The starting design is a 70-residue minibinder with two helices, and it has no reliably predicted position on its target, the UPF0342 protein GM661_14025 from Halanaerobiaceae.

Target: MAVYDLSHRLAKMLKKSDEYKAYLEARKQVMTDEKTKEMLLDFKKEQYKLQAKQFSGQEIDEDDKKRLTNLQEIVNLNNVIKKYMEAEYRVTILLNDVQEILFGDLEIGLPQDEEKHPTD

Starting design: ESPLSRAFRLMLNAQFQARRLEREMRELSKDSDNPETKKLAEELKKEIRDILVEAIEKAVELIEEEEEDD

Predicted complex (target, then binder):
Amino acid sequence: MAVYDLSHRLAKMLKKSDEYKAYLEARKQVMTDEKTKEMLLDFKKEQYKLQAKQFSGQEIDEDDKKRLTNLQEIVNLNNVIKKYMEAEYRVTILLNDVQEILFGDLEIGLPQDEEKHPTD
Amino acid sequence: ESPLSRAFRLMLNAQFQARRLEREMRELSKDSDNPETKKLAEELKKEIRDILVEAIEKAVELIEEEEEDD
Repeated sequence: MAVYDLSHRLAKMLKKSDEYKAYLEARKQVMTDEKTKEMLLDFKKEQYKLQAKQFSGQEIDEDDKKRLTNLQEIVNLNNVIKKYMEAEYRVTILLNDVQEILFGDLEIGLPQDEEKHPTD
Repeated sequence: ESPLSRAFRLMLNAQFQARRLEREMRELSKDSDNPETKKLAEELKKEIRDILVEAIEKAVELIEEEEEDD
């Protein structure tokens, strides 16, 4: 069927994309050194915690700012982690864009009525 | 599959769910004079925040499990 054929082709093209290849290579480099892996995991964990705090509406205090500054300095000094974060960002944008193209305009569910008649 | 990869996919799915709710919230905001519509939009905003925060907290748990393996 045309939809399934095109979906398989899309999946193949995603795997061939520069973004995905760069992500896999950057991930491979992180995984070759246990200390680099641990530093990346610590960075991601702290980054996520700050994001959750911001989404919850909490203020970022001075201790949070210090931790963020220290983590950013580590990333700037560690080229492997820096390249991983850049590649992750690029592939995330690609995947989000593809999701929006595929699903963003689909009308699933019941449309709104001007009159509220459940049986209309 | 590694915990970092699972966390990435979990966040991607949560972002997709949040974007669909944001679209619904924007449609409700087109009728900005209706107080009941404003209340529903605020409820959707809270749901969007909850989806993202919960996904982030689970992503952190996945990362913490990887760090604590012997």

All structures and binding outcomes here are computational estimates, and none has been measured. Each design is made from the best so far, called the parent. Residues belong to the binder unless identified as the target's.

## Design 1: Q15Y/R49L

My read on Q15Y/R49L is a loss in predicted affinity. An amide in helix 1 becomes an aromatic ring, and a charge in helix 2 becomes hydrophobic. Neither this design nor the parent docks convincingly, so contacts cannot explain the loss.

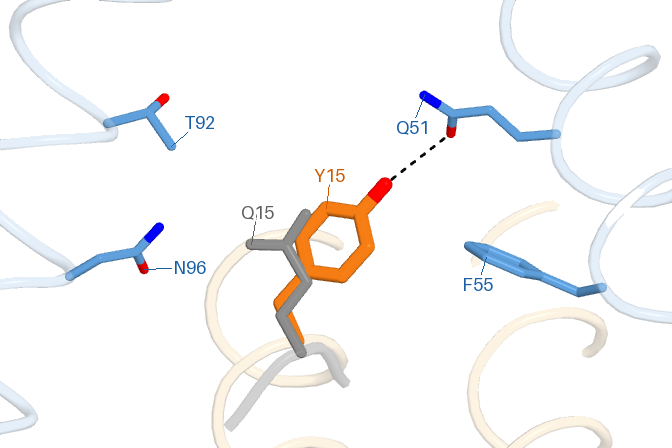
Q15Y is shown with the old side chain in gray, the new one in orange, and target Gln51, Phe55, Thr92 and Asn96 in blue. In every panel, a dashed line is a polar contact in that particular model; the text counts only contacts that most of the models share.

## Design 2: M11Y/I56M/V60E

Carrying M11Y/I56M/V60E, the modelled complex appears less stable than the parent's. Helix 1 gains a ring, while helix 2 trades branched hydrophobic side chains for a flexible methionine and an acid. The placement remains too uncertain to suggest a cause.

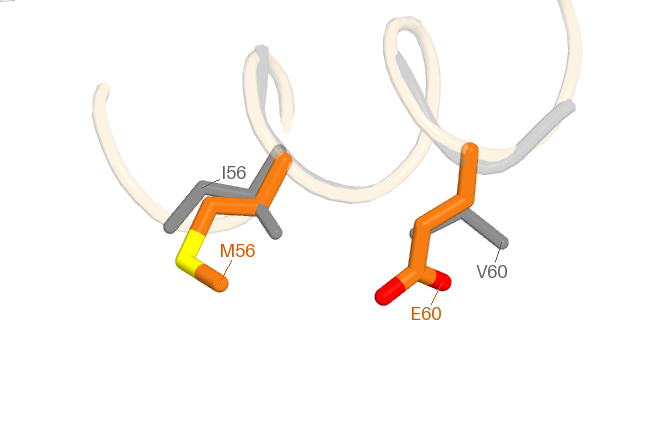
I56M and V60E are shown with the old binder overlaid on the new pose and no target residue near enough to draw.

## Design 3: V53L/I56R/E64N

The V53L/I56R/E64N variant is predicted to bind less tightly than the parent. These mutations enlarge a hydrophobic side chain, add a positive charge and remove a negative one, all on helix 2. Again there is no dependable interface to interpret.

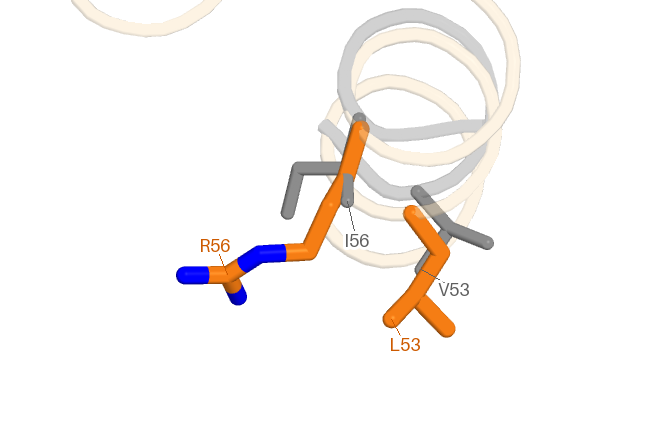
I56R and V53L are shown with the old binder overlaid on the new pose and no target residue in drawing range.

## Design 4: M11Y/F16T/I63Q

For M11Y/F16T/I63Q, computed binding deteriorates relative to the parent. Phe16 in helix 1 and Ile63 in helix 2 turn polar, while Met11 turns aromatic. Losing hydrophobic surface may hurt, but the pose is unresolved. The starting design remains the parent.

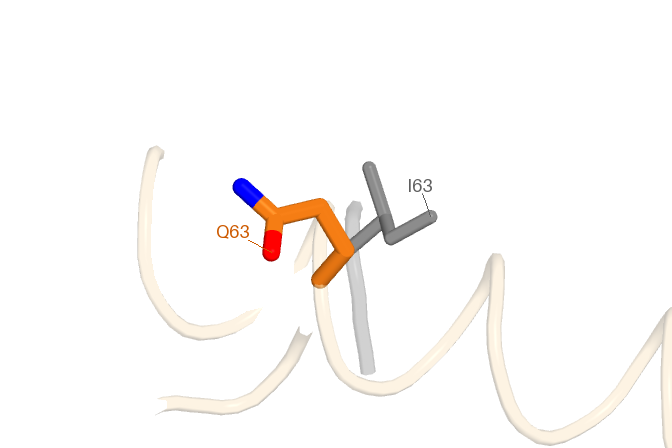
I63Q is shown with the old binder overlaid on the new pose and no target residue close enough to include.

## Design 5: S2D/D31R/E67L

Swapping in S2D/D31R/E67L is predicted to make a far stronger binder, and the design now has a well-defined pose. Leu67 on helix 2 rests against target Glu38, Leu41 and Lys45. Asp2, in the opening loop, meets target Met31, while Arg31 on helix 1 has no consistent target partner.

Leucine plausibly suits the target's Leu41 and avoids repulsion from its Glu38, although no mutation is tested alone. All three carry forward in the new parent.

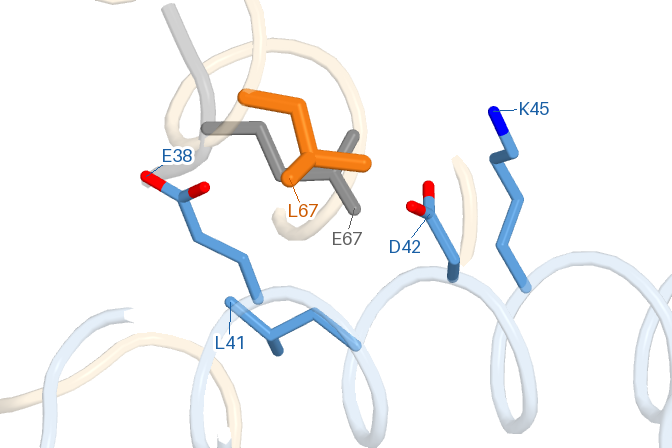
E67L is shown with target Glu38, Leu41, Asp42 and Lys45.

## Design 6: L12V/E66M

I read L12V/E66M as a loss in predicted affinity. Leu12 grazes target Thr92 and Leu95, and valine settles against the latter. Met66 lies against target Met31, Lys37 and Leu41, but gives up glutamate's salt bridge to that lysine. The bridge may be worth more than relief from the nearby negative charge of target Glu34. Phe16 also shifts from target Leu95 and Asn96 to target Phe103.

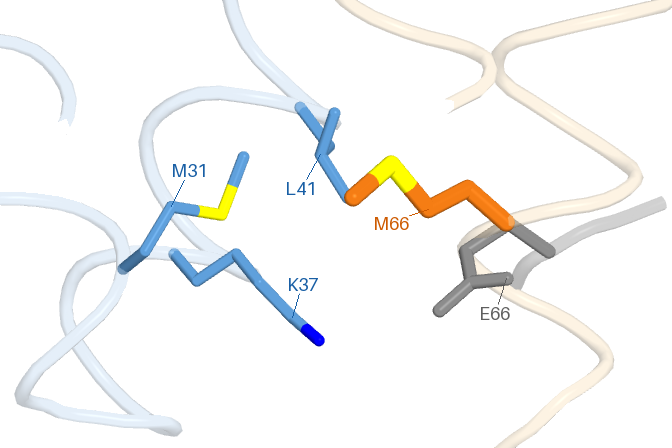
E66M is shown with target Met31, Lys37 and Leu41.

## Design 7: L4W/M11W

With L4W/M11W, the modelled complex appears far less stable than the parent's. Trp4 keeps leucine's contacts with target Met31, Leu40, Leu41 and Tyr84 and adds target Arg27. Trp11 stays on target Tyr48, reaches target Thr92 and hydrogen-bonds to target Gln51.

Elsewhere, Asp2 leaves target Met31, Phe8 leaves target Val91, and Gln15 loses its hydrogen bond to target Asn96. The bulky rings may gain their contacts by unseating helix 1.

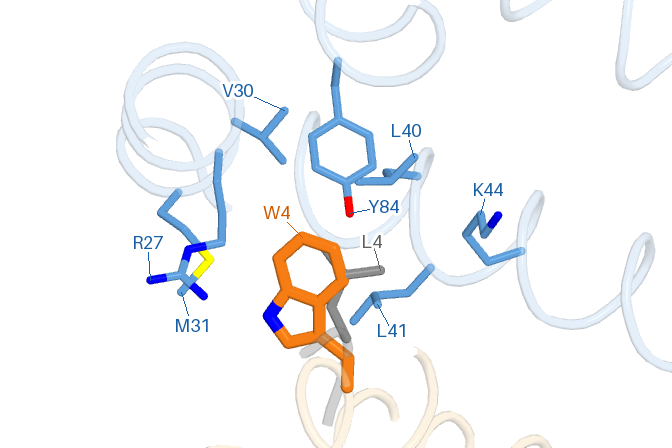
L4W is shown with target Arg27, Met31, Leu40, Leu41 and Tyr84 among its neighbours.

## Design 8: D2S/E24W

The D2S/E24W variant is predicted to bind far less tightly than the parent. Restoring Ser2 removes that position's contact with target Met31, which Leu4 also loses. Trp24 only brushes target Gln112, as glutamate brushes target Pro111, so the ring finds little to cover. Gln15 again loses its hydrogen bond. Asp2 may help seat the start of helix 1, but its effect cannot be separated from the tryptophan's.

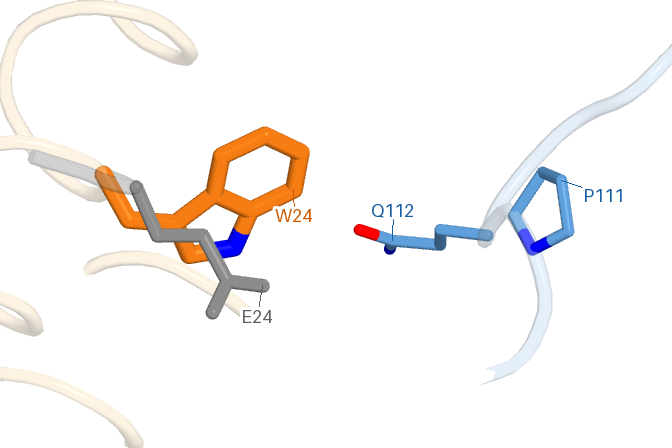
E24W is shown with target Pro111 and Gln112.

## Design 9: F8G/R19Y/R23L

For F8G/R19Y/R23L, computed binding falls below the parent's. Glycine abandons the patch that Phe8 covers on target Tyr23, Glu88 and Val91, and may loosen the helix. Leu23 stays against target Phe103 and Gly104 but lacks arginine's salt bridge to target Glu100.

Position 19 moves off target Asn96 onto target Gln99 and Phe103, with tyrosine hydrogen-bonding to the target's Glu100 and Gly104 backbone. These gains apparently fail to cover the losses.

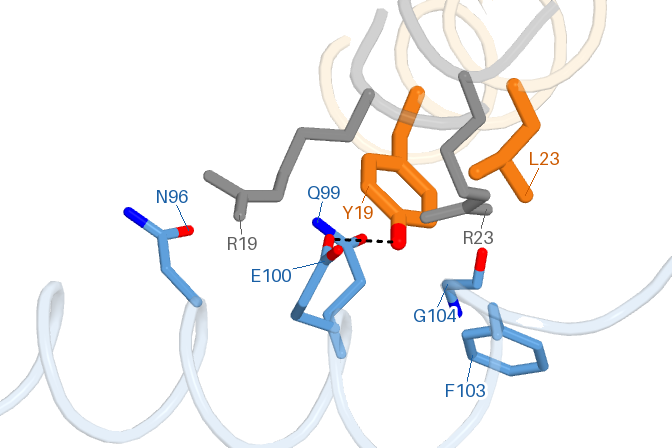
R19Y and R23L are shown with target Asn96, Gln99, Glu100, Phe103 and Gly104.

## Design 10: R19S/A59G

Swapping in R19S/A59G is expected to leave a weaker binder. Arg19 lies against target Asn96, whereas serine only skims target Gln99. Gly59 lacks the methyl group that alanine sets against target Tyr48. Reduced packing and a more flexible helix 2 could both contribute.

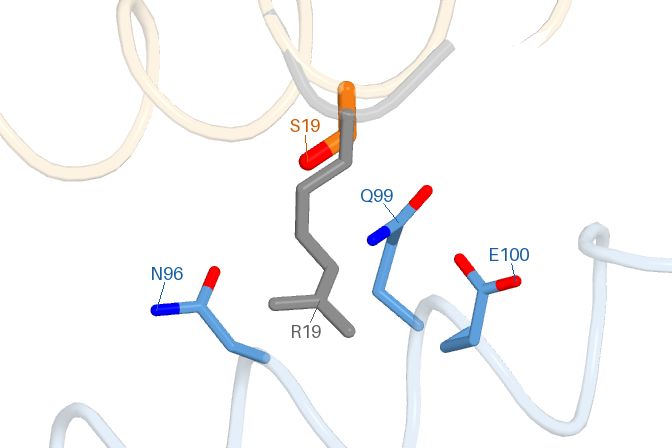
R19S is shown with target Asn96, Gln99 and Glu100.

## Design 11: R23H/A59W

My read on R23H/A59W is a large loss in predicted affinity, with no trustworthy pose left. Histidine, shorter and mostly neutral, is a poor substitute in Arg23's salt bridge to target Glu100. Tryptophan may also be too large where Ala59 meets target Tyr48. Both explanations are inferred from the parent.

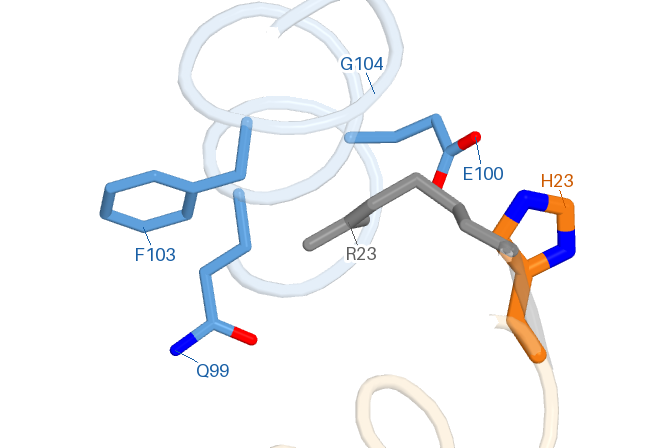
R23H is shown with target Gln99, Glu100, Phe103 and Gly104.

## Design 12: F8Y/R23M/V60Y

Carrying F8Y/R23M/V60Y, the modelled complex appears less stable than the parent's. Tyr8 gains a hydrogen bond to target Thr92 but loses target Val91. Met23 touches target Glu100 without pairing with its charge. Tyr60 keeps valine's contact with target Lys49 and adds target Lys45, while Glu64's salt bridge moves from the former lysine to the latter. Gln15's hydrogen bond disappears, so the cost may lie along helix 1.

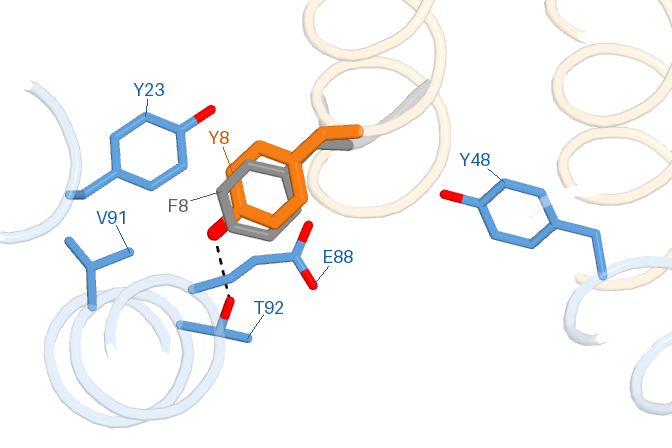
F8Y is shown with target Tyr23, Tyr48, Glu88, Val91 and Thr92.

## Design 13: F16E/I63M/E66D

The F16E/I63M/E66D variant is predicted to bind less tightly than the parent. Glu16 retains target Gln99 but loses the ring's contacts with target Leu95 and Asn96. Asp66 seems too short to keep the salt bridge to target Lys37. Met63 preserves isoleucine's partners, target Leu41, Lys44, Lys45 and Tyr48, making the other mutations likelier causes.

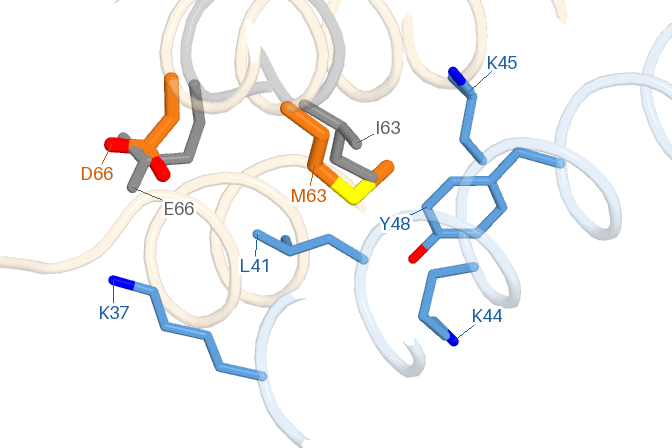
I63M and E66D are shown with target Lys37, Leu41, Lys44, Lys45 and Tyr48.

## Design 14: F8V/R23N/L67N

For F8V/R23N/L67N, computed binding deteriorates sharply and the placement becomes uncertain. The design gives up the parent's ring against target Tyr23 and Val91, its charge beside target Glu100, and its leucine on target Leu41. Weakening these separate footholds together probably accounts for the drop.

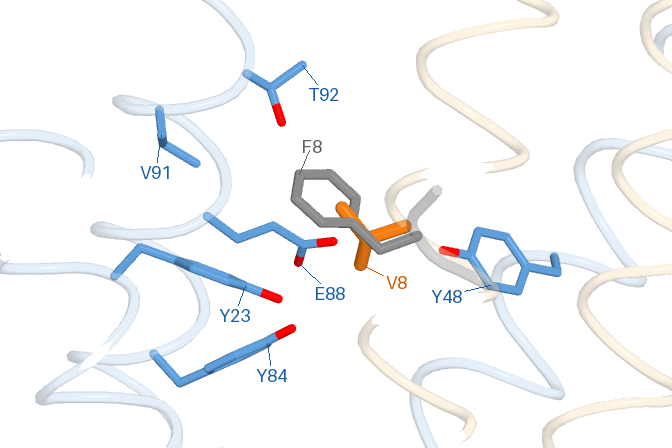
F8V is shown with target Tyr23, Tyr48, Tyr84, Glu88, Val91 and Thr92.

## Design 15: F8W/F16L/E64A

Swapping in F8W/F16L/E64A is predicted to leave a far weaker binder, without a reliable pose. Judging from the parent, tryptophan may crowd Phe8's site, and leucine may cover target Leu95 less well than Phe16 does. Alanine cannot replace Glu64's salt bridge to target Lys49.

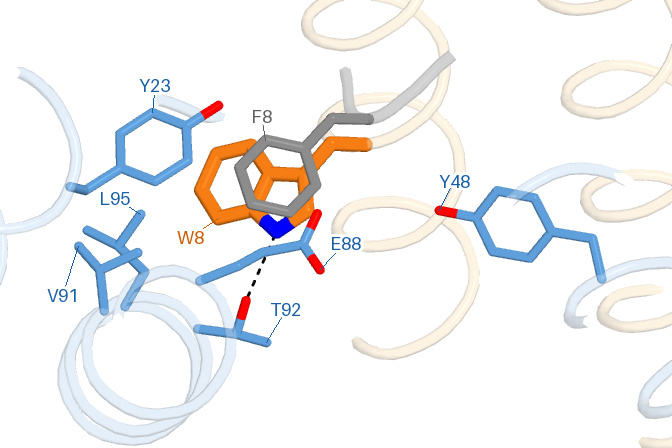
F8W is shown with target Tyr23, Tyr48, Glu88, Val91, Thr92 and Leu95.

## Design 16: N34S/I56M

I read N34S/I56M as a gain in predicted affinity. Loop position 34 has no lasting target contact before or after. Met56, like isoleucine, meets target Tyr48, Gln51, Ala52 and Phe55, and Val53 now reaches target Ala52. Flexible methionine may let helix 2 settle better, though the contacts explain little and the loop could contribute. I56M also appears in the unsuccessful Design 2, with a different parent and companions. N34S and I56M carry forward in the new parent.

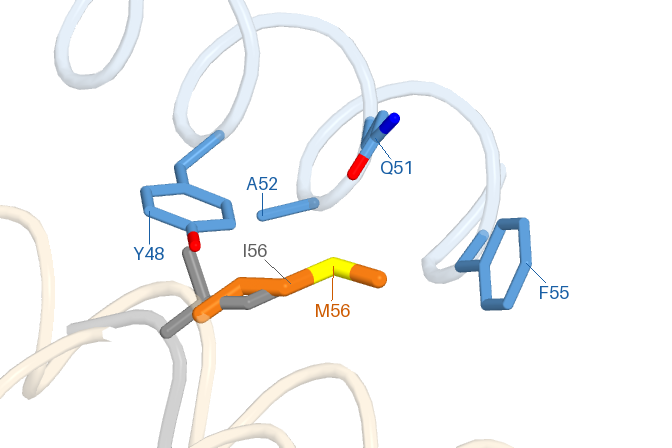
I56M is shown with target Tyr48, Gln51, Ala52 and Phe55.

## Design 17: S5D/I63L

With S5D/I63L, the modelled complex appears about as stable as the parent's. Asp5 replaces serine's hydrogen bond to target Arg27 with a salt bridge, and Leu63 keeps isoleucine's partners. Asp2 gains a salt bridge to target Lys37, while Val53 loses target Ala52. The cost of stripping water from the charges may offset their pairing. The parent is kept.

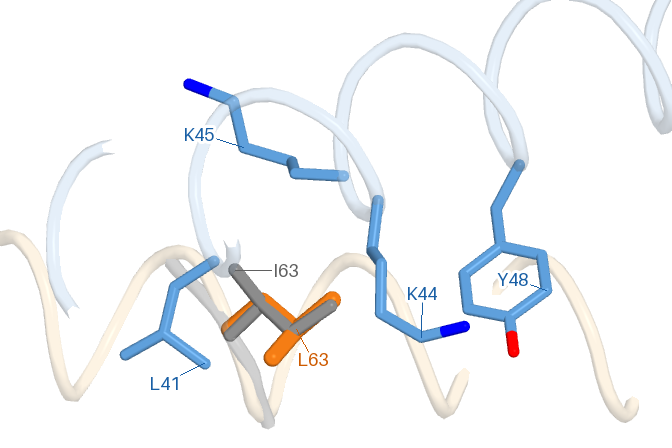
I63L is shown with target Leu41, Lys44, Lys45 and Tyr48.

## The final design

Design 16 is the best overall. It carries S2D/D31R/N34S/I56M/E67L and is predicted to bind far better than the start, with a confidently modelled interface.

Final sequence: EDPLSRAFRLMLNAQFQARRLEREMRELSKRSDSPETKKLAEELKKEIRDILVEAMEKAVELIEEELEDD

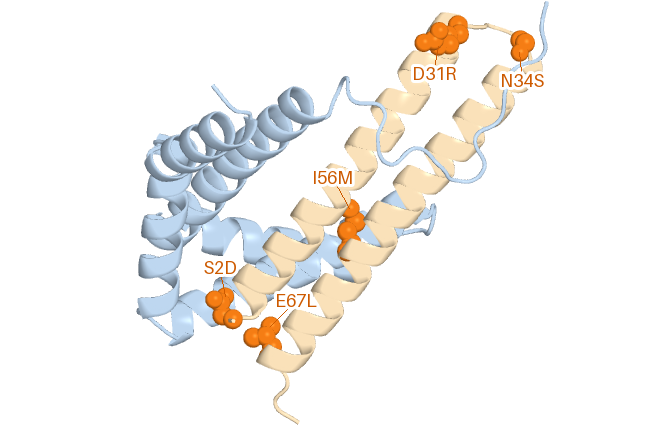
The final complex is shown with the target in pale blue, the binder in pale orange, and side chains changed from the start as orange spheres.

## What this target wants

The predictions favor hydrophobic packing from both helices. On helix 1, that means Leu4 against target Met31, Leu40, Leu41 and Tyr84, Phe8 against target Tyr23 and Val91, and Phe16 against target Leu95. On helix 2, Met56, a small Ala59, Val60 and isoleucine or leucine at 63 gather around target Tyr48, while Leu67 covers target Leu41.

They also favor polar partners with enough reach: Gln15 and Arg19 for target Asn96, Glu66 for target Lys37, and an arginine for target Glu100 (Arg23 earlier, Arg26 in the final model). Asp2 beside target Met31 is worth retaining.

The models disfavor designs that replace Phe8, Phe16, Arg23 or Glu66, or that put glycine or tryptophan into the interface, even when new contacts form. Because every design combines mutations, these preferences for individual positions remain inferences.